Student: The target is a lettuce protein of the bifunctional inhibitor/lipid transfer/seed storage helical family: MNVPYVYGIAMILFGTLLLVKTQGGITSLYCDIEKLIPCLQYGDPAVRPPSRDSECCINIREQEPCLCMFWRDPEFQEEFDTPGALRVARFCRITLPNAAICG

The starting antibody Fv, numbered sequentially along each chain, is: VH: QVQLVQSGSELKKPGASVKVSCKASGYNPRVQFYNWVRQAPGQGLEWMGWIVTGFDASTYAQGFTGRFVFSLDTSVSTAYLQISSLKAEDTAVYYCARIRRDDDSNSFLYRGLAVWGQGTTVTVSS VL: DIQMTQSPSTLSASVGDRVTITCRASQSVRKKVAWYQQKPGKAPKLLIYKASTLQSGVPSRFSGSGSGTEFTLTISSLQPDDFATYYCQQFYYFRATFGQGTKLEIK

How does it sit?

Tutor: Heavy-chain V31, F33, F55 and F108 gather around the target's helical I37, with F55, F108 and light-chain F94 reaching L40. Around this hydrophobic patch, arginines and lysines pair with the target's E34, D44, E75 and E79. Every structure and binding effect we discuss is computed, not measured.

Student: What happens with heavy-chain F33→P/R111→I and light-chain Y92→P?

Tutor: A large predicted loss, with no reliable pose. In the baseline, F33 rests on target I37, R111 pairs with E75, and Y92 has no steady contact. Prolines may distort the loops, but no substitution is isolated.

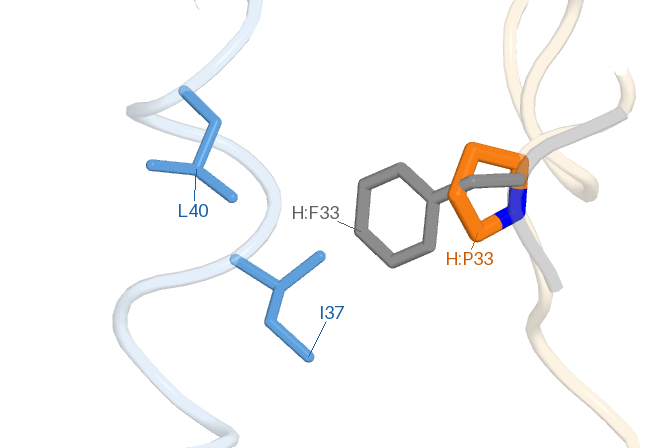
Heavy-chain F33→P overlaid on the baseline pose near target I37 and L40, with the old side chain gray, the new orange and the target blue. The close-ups each come from a single predicted structure, whose polar contacts are dashed; the description keeps to bonds found in a majority of the models.

Student: And heavy-chain L109→Y with light-chain R95→H?

Tutor: This is predicted to weaken binding sharply, and the placement becomes uncertain. Baseline L109 lies against target E75, F76 and E79, while R95 forms a salt bridge with D44. Extra bulk or lost charge could be responsible.

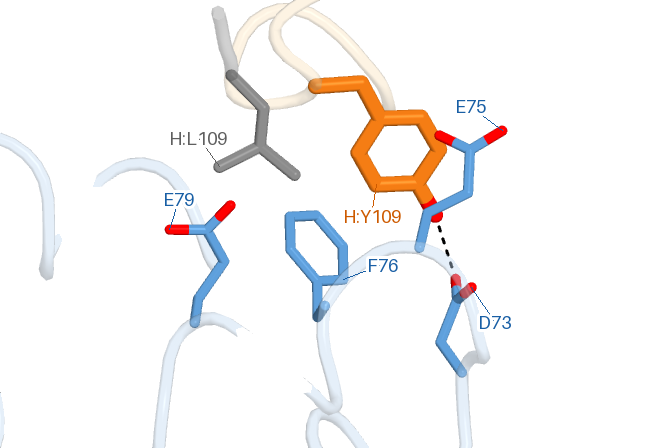
Heavy-chain L109→Y near target E75, F76 and E79.

Student: What about heavy-chain Y110→L/R111→L/L113→M, all in CDR-H3?

Tutor: The candidate comes out level in the prediction. Position 110 now grazes target E75, 113 still has no steady contact, and 111 loses its salt bridge to E75, which suggests that pairing is dispensable.

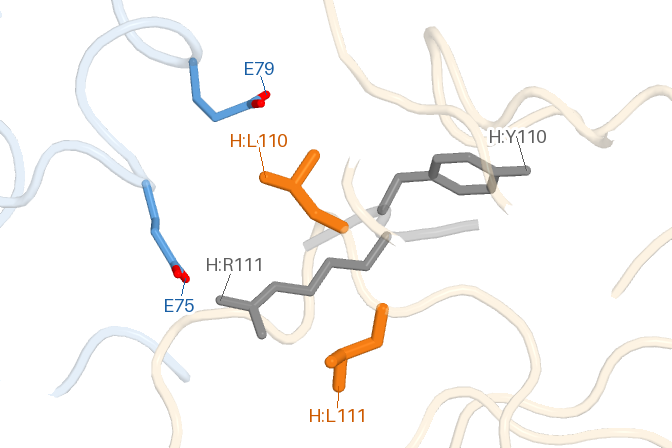
Heavy-chain Y110→L/R111→L near target E75 and E79.

Student: How does heavy-chain F55→W with light-chain R30→K/F94→Y fare?

Tutor: Predicted binding is about unchanged. W55 keeps target L40 and Q41, leaves P38 and hydrogen-bonds to I37's backbone. K30 gives up a bond to D81's backbone, and Y94 moves from L40 to G43, D44 and P45. Heavy-chain R111 also loses E75. Gains and losses may cancel.

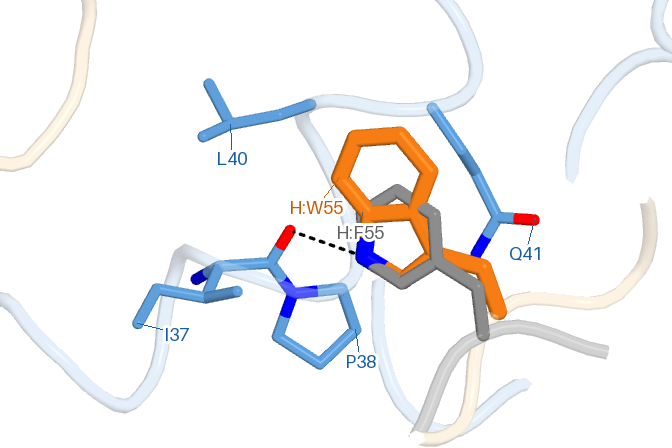
Heavy-chain F55→W among target I37, P38, L40 and Q41.

Student: And heavy-chain F55→I alone, in CDR-H2?

Tutor: It comes out far behind in the prediction, without a dependable pose. Phenylalanine spans target I37, P38, L40 and Q41. Isoleucine is hydrophobic too, so the broad, flat ring probably matters.

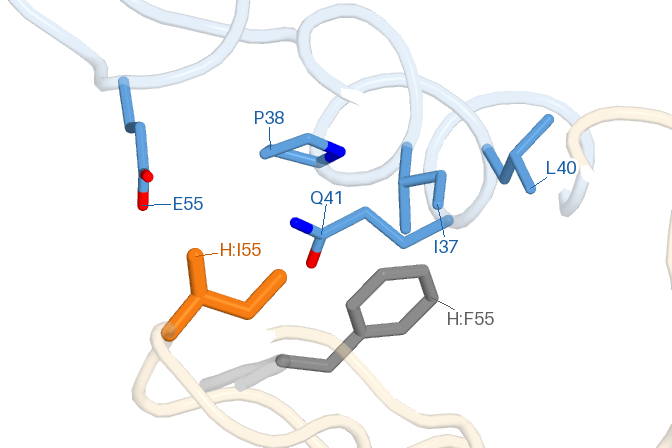
Heavy-chain F55→I near target I37, P38, L40 and Q41.

Student: What of heavy-chain R101→Y with light-chain R95→N?

Tutor: The pair is predicted to destabilize the complex greatly, and no convincing arrangement emerges. It removes arginines that pair with target E34 and D44, respectively.

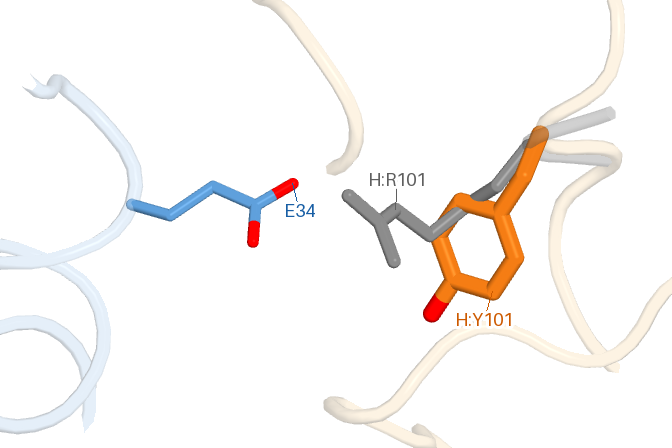
Heavy-chain R101→Y overlaid on the baseline pose near target E34.

Student: And light-chain R95→N by itself?

Tutor: Also a large predicted loss, again with the pose unresolved, so this substitution alone suffices. Short, neutral asparagine presumably cannot replace arginine's reach and charge at target D44.

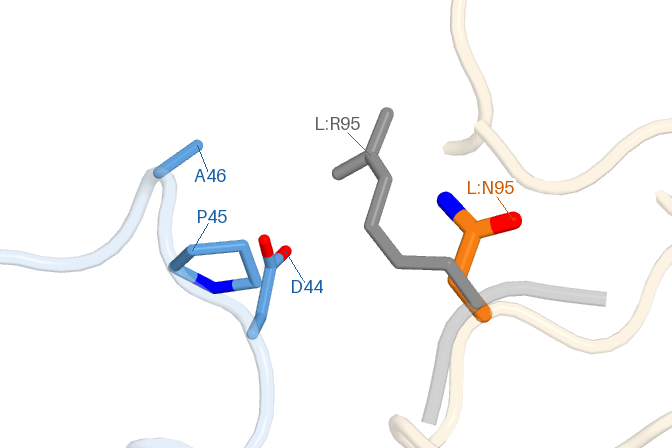
Light-chain R95→N near target D44, P45 and A46.

Student: What does light-chain R30→P do in CDR-L1?

Tutor: It is inferior by the score. The hydrogen bond to target D81's backbone disappears, though heavy-chain R30 gains a salt bridge with D32. Proline cannot donate hydrogen bonds and may also constrain the loop.

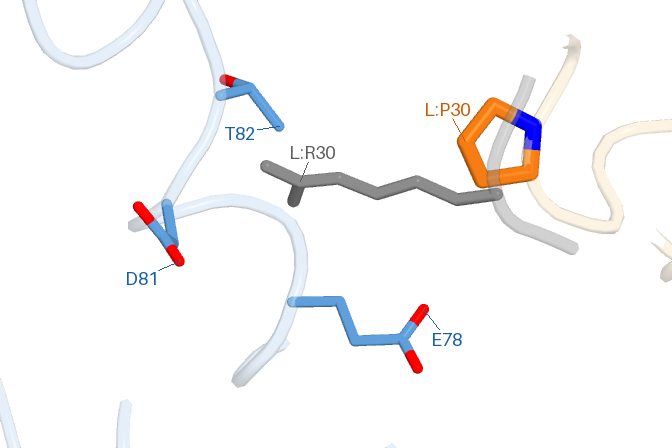
Light-chain R30→P near target E78, D81 and T82.

Student: How about heavy-chain N106→Y/L109→S?

Tutor: That is predicted to weaken binding. Position 106 leaves target F76, S109 trades leucine's packing for a hydrogen bond to E75, and heavy-chain F108 picks up E79. This candidate cannot separate their effects.

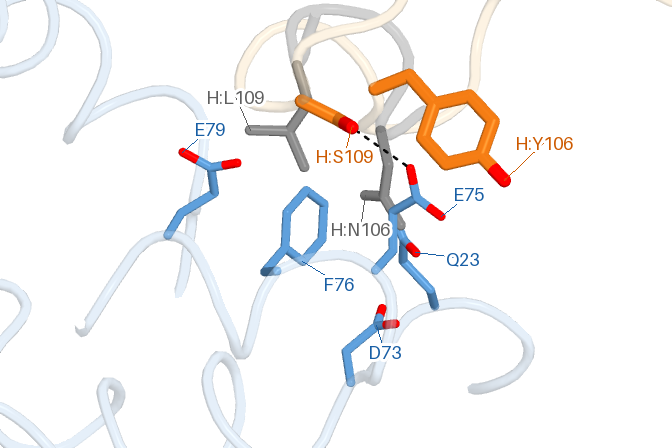
Heavy-chain N106→Y/L109→S near target E75, F76 and E79.

Student: And heavy-chain F55→Y?

Tutor: A predicted gain, and it becomes the baseline. The pose shifts: Y55 hydrogen-bonds to target E34's backbone and lies along E34, K35, I37 and P38. Heavy-chain W50 reaches L40 and V52 reaches I37, while V31 moves to E34 and F108 leaves I33 and I37. Tyrosine keeps the ring and adds a hydroxyl, which plausibly suits this partly polar stretch.

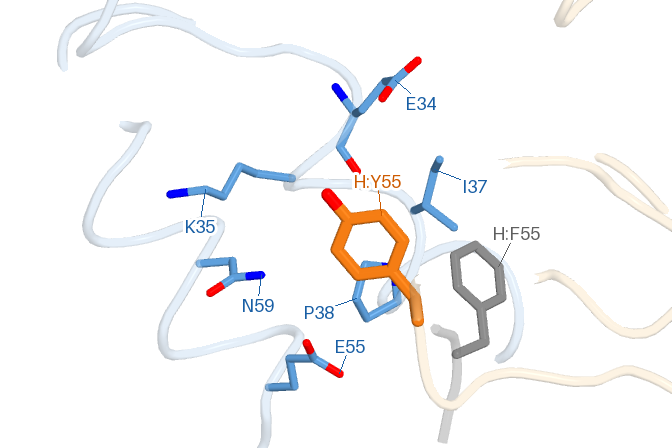
Heavy-chain F55→Y near target E34, K35, I37 and P38, with the old binder overlaid on the new pose.

Student: What follows from heavy-chain V31→I/F33→M/S58→I?

Tutor: It falls far behind in the prediction, with no trustworthy placement. Baseline V31 contacts target E34, F33 covers I37 and L40, and S58 brushes Q41. Losing the ring or crowding the helix could explain it.

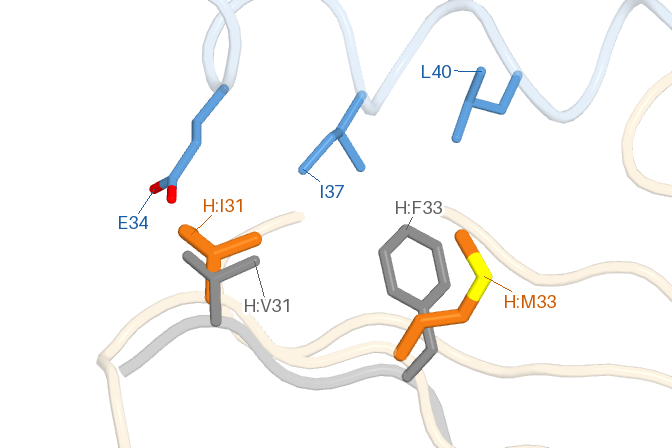
Heavy-chain V31→I/F33→M near target E34, I37 and L40.

Student: And light-chain Y93→A, in CDR-L3?

Tutor: This is predicted to weaken binding greatly, leaving the pose in doubt. Tyrosine lies against target G43, T82 and G84. Glycines let a ring approach the backbone closely, and alanine probably leaves that space empty.

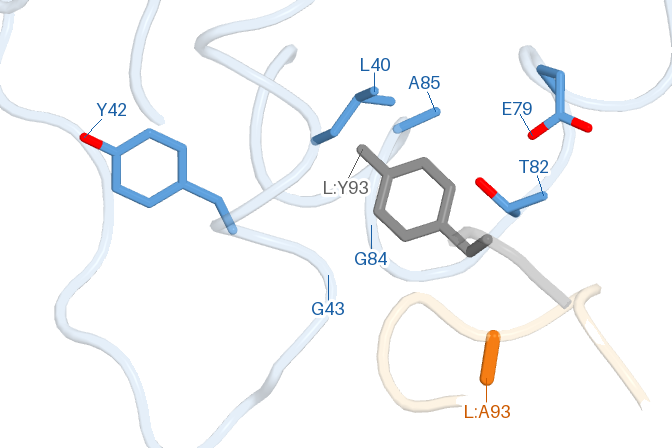
Light-chain Y93→A overlaid on the baseline pose near target G43, T82 and G84.

Student: What about heavy-chain L109→S with light-chain Y92→V?

Tutor: The candidate is superior by the score, and both substitutions are kept. S109 exchanges packing on target F76 for a hydrogen bond to E75, while V92 retains T82 but releases P83. Heavy-chain R100 and S107 engage E34 and A57 meets Q41, though N106 and Y110 lose contacts. Smaller side chains may let the loops settle, but neither earns the credit alone.

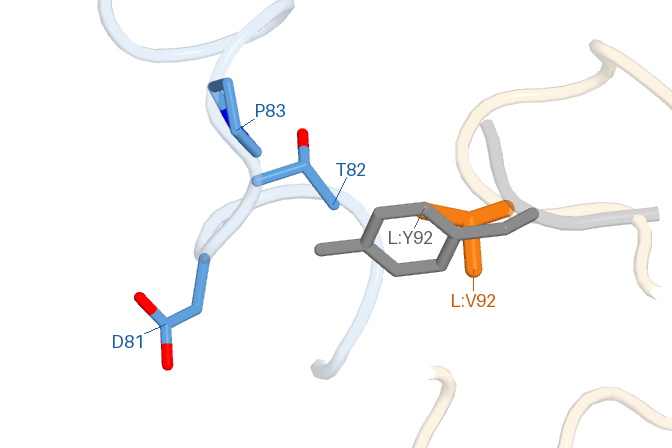
Light-chain Y92→V near target D81, T82 and P83.

Student: And heavy-chain Y55→P with light-chain R30→F/Y93→W?

Tutor: The predicted loss is large. P55 retains only target I37, F30 stays on E78, and W93 hydrogen-bonds to L40's backbone instead of C39's. Heavy-chain contacts with Q41 and R100's salt bridge with E34 also go. Removing the ring at 55 is a plausible cause, though unproven.

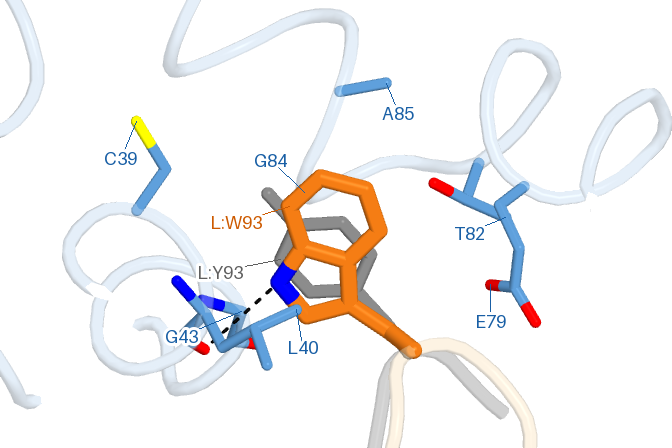
Light-chain Y93→W near target C39, L40, G43 and E79.

Student: What does light-chain K31→T do?

Tutor: It makes no real difference to the prediction, so the baseline stands. Lysine has no steady partner, and threonine only skims target E78. Heavy-chain R100 loses E34 and N106 loses F76, apparently at little cost.

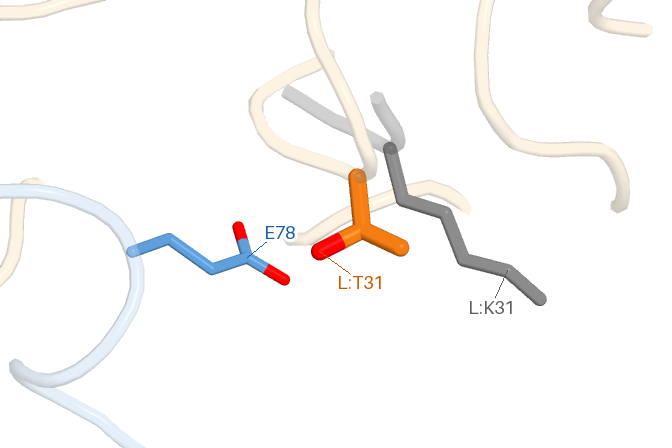
Light-chain K31→T near target E78.

Student: And heavy-chain N106→Y alone?

Tutor: It is predicted to destabilize the complex. Contact with target F76 goes, light-chain Y93 loses C39 and L40, and light-chain R95 loses G43. The bulkier residue may disturb the wider fit, and may also account for the earlier loss alongside L109→S.

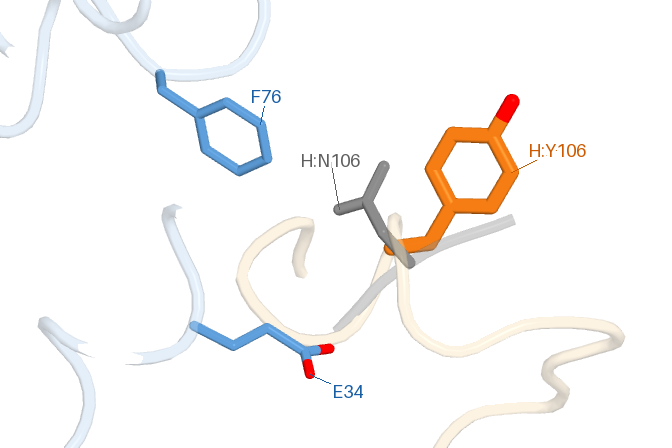
Heavy-chain N106→Y near target E34 and F76.

Student: How does heavy-chain D103→P/D104→S/R111→L fare?

Tutor: It is predicted to strengthen binding and becomes the baseline. None of these positions has a steady contact beforehand, and afterward L111 merely grazes target E75. Heavy-chain Y55 switches its hydrogen bond from E34's backbone to its side chain and leaves K35, Q62 bonds to D44, and R100 loses E34. Contacts don't clearly explain the gain; removing negative charge near an acidic surface, or stiffening CDR-H3, might help.

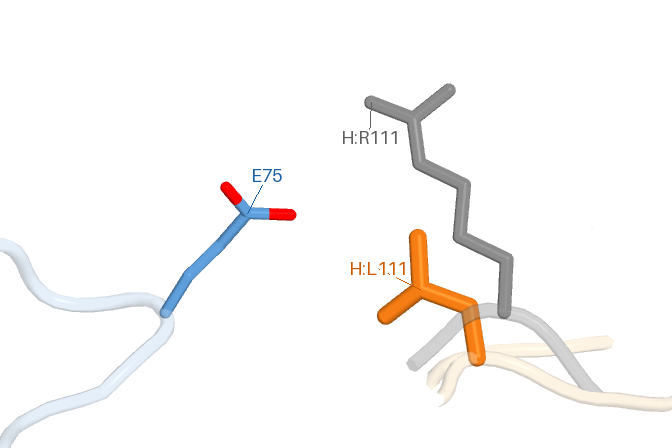
Heavy-chain R111→L near target E75.

Student: And heavy-chain F33→W with light-chain Y93→A?

Tutor: It is far inferior by the score. W33 keeps target I37 and L40, but A93 only brushes E79, giving up tyrosine's backbone hydrogen bonds and its packing on L40, G43, G84 and A85. Given its earlier result alone, Y93→A is the likelier cause.

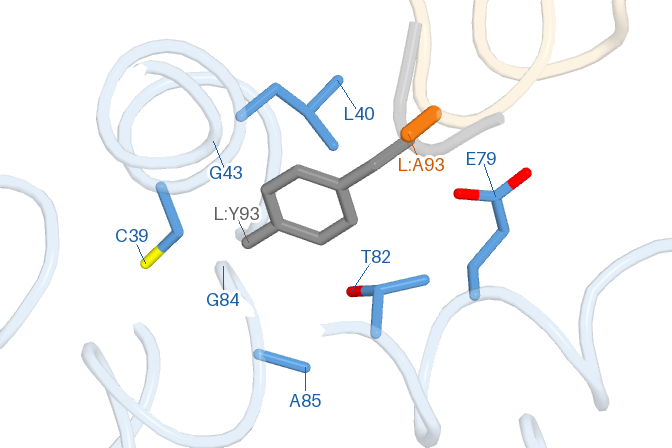
Light-chain Y93→A near target C39, L40, G43, E79, G84 and A85.

Student: Which design is best overall?

Tutor: The one with heavy-chain F55→Y/D103→P/D104→S/L109→S/R111→L and light-chain Y92→V. It comes out far ahead of the start in the prediction, with a confidently modelled interface: VH: QVQLVQSGSELKKPGASVKVSCKASGYNPRVQFYNWVRQAPGQGLEWMGWIVTGYDASTYAQGFTGRFVFSLDTSVSTAYLQISSLKAEDTAVYYCARIRRDPSSNSFSYLGLAVWGQGTTVTVSS VL: DIQMTQSPSTLSASVGDRVTITCRASQSVRKKVAWYQQKPGKAPKLLIYKASTLQSGVPSRFSGSGSGTEFTLTISSLQPDDFATYYCQQFVYFRATFGQGTKLEIK

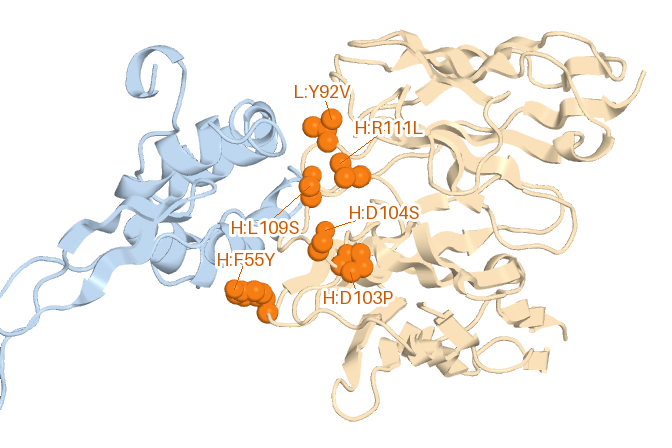
The final complex, with the target pale blue, the binder pale orange and side chains differing from the start as orange spheres.

Student: So what does this target want?

Tutor: The predictions favor hydrophobic cover over target I37 and L40, supplied by heavy-chain F33, W50, V52 and F108 and light-chain F94. They favor an aromatic at heavy-chain 55, preferably tyrosine bonding to E34, and tyrosine at light-chain 93 against G43, G84 and A85.

At the acidic rim, light-chain R95 pairing with target D44 has the clearest support. Heavy-chain R30 with E34 and light-chain K32 with E79 are present but untested. Small residues at heavy-chain 109 and light-chain 92, and fewer aspartates in CDR-H3, are favored as combinations, while heavy-chain 111 needs no charge.

The predictions argue against removing the rings at heavy-chain 55 or light-chain 93, neutralizing light-chain R95, or placing tyrosine at heavy-chain 106 or proline at light-chain 30.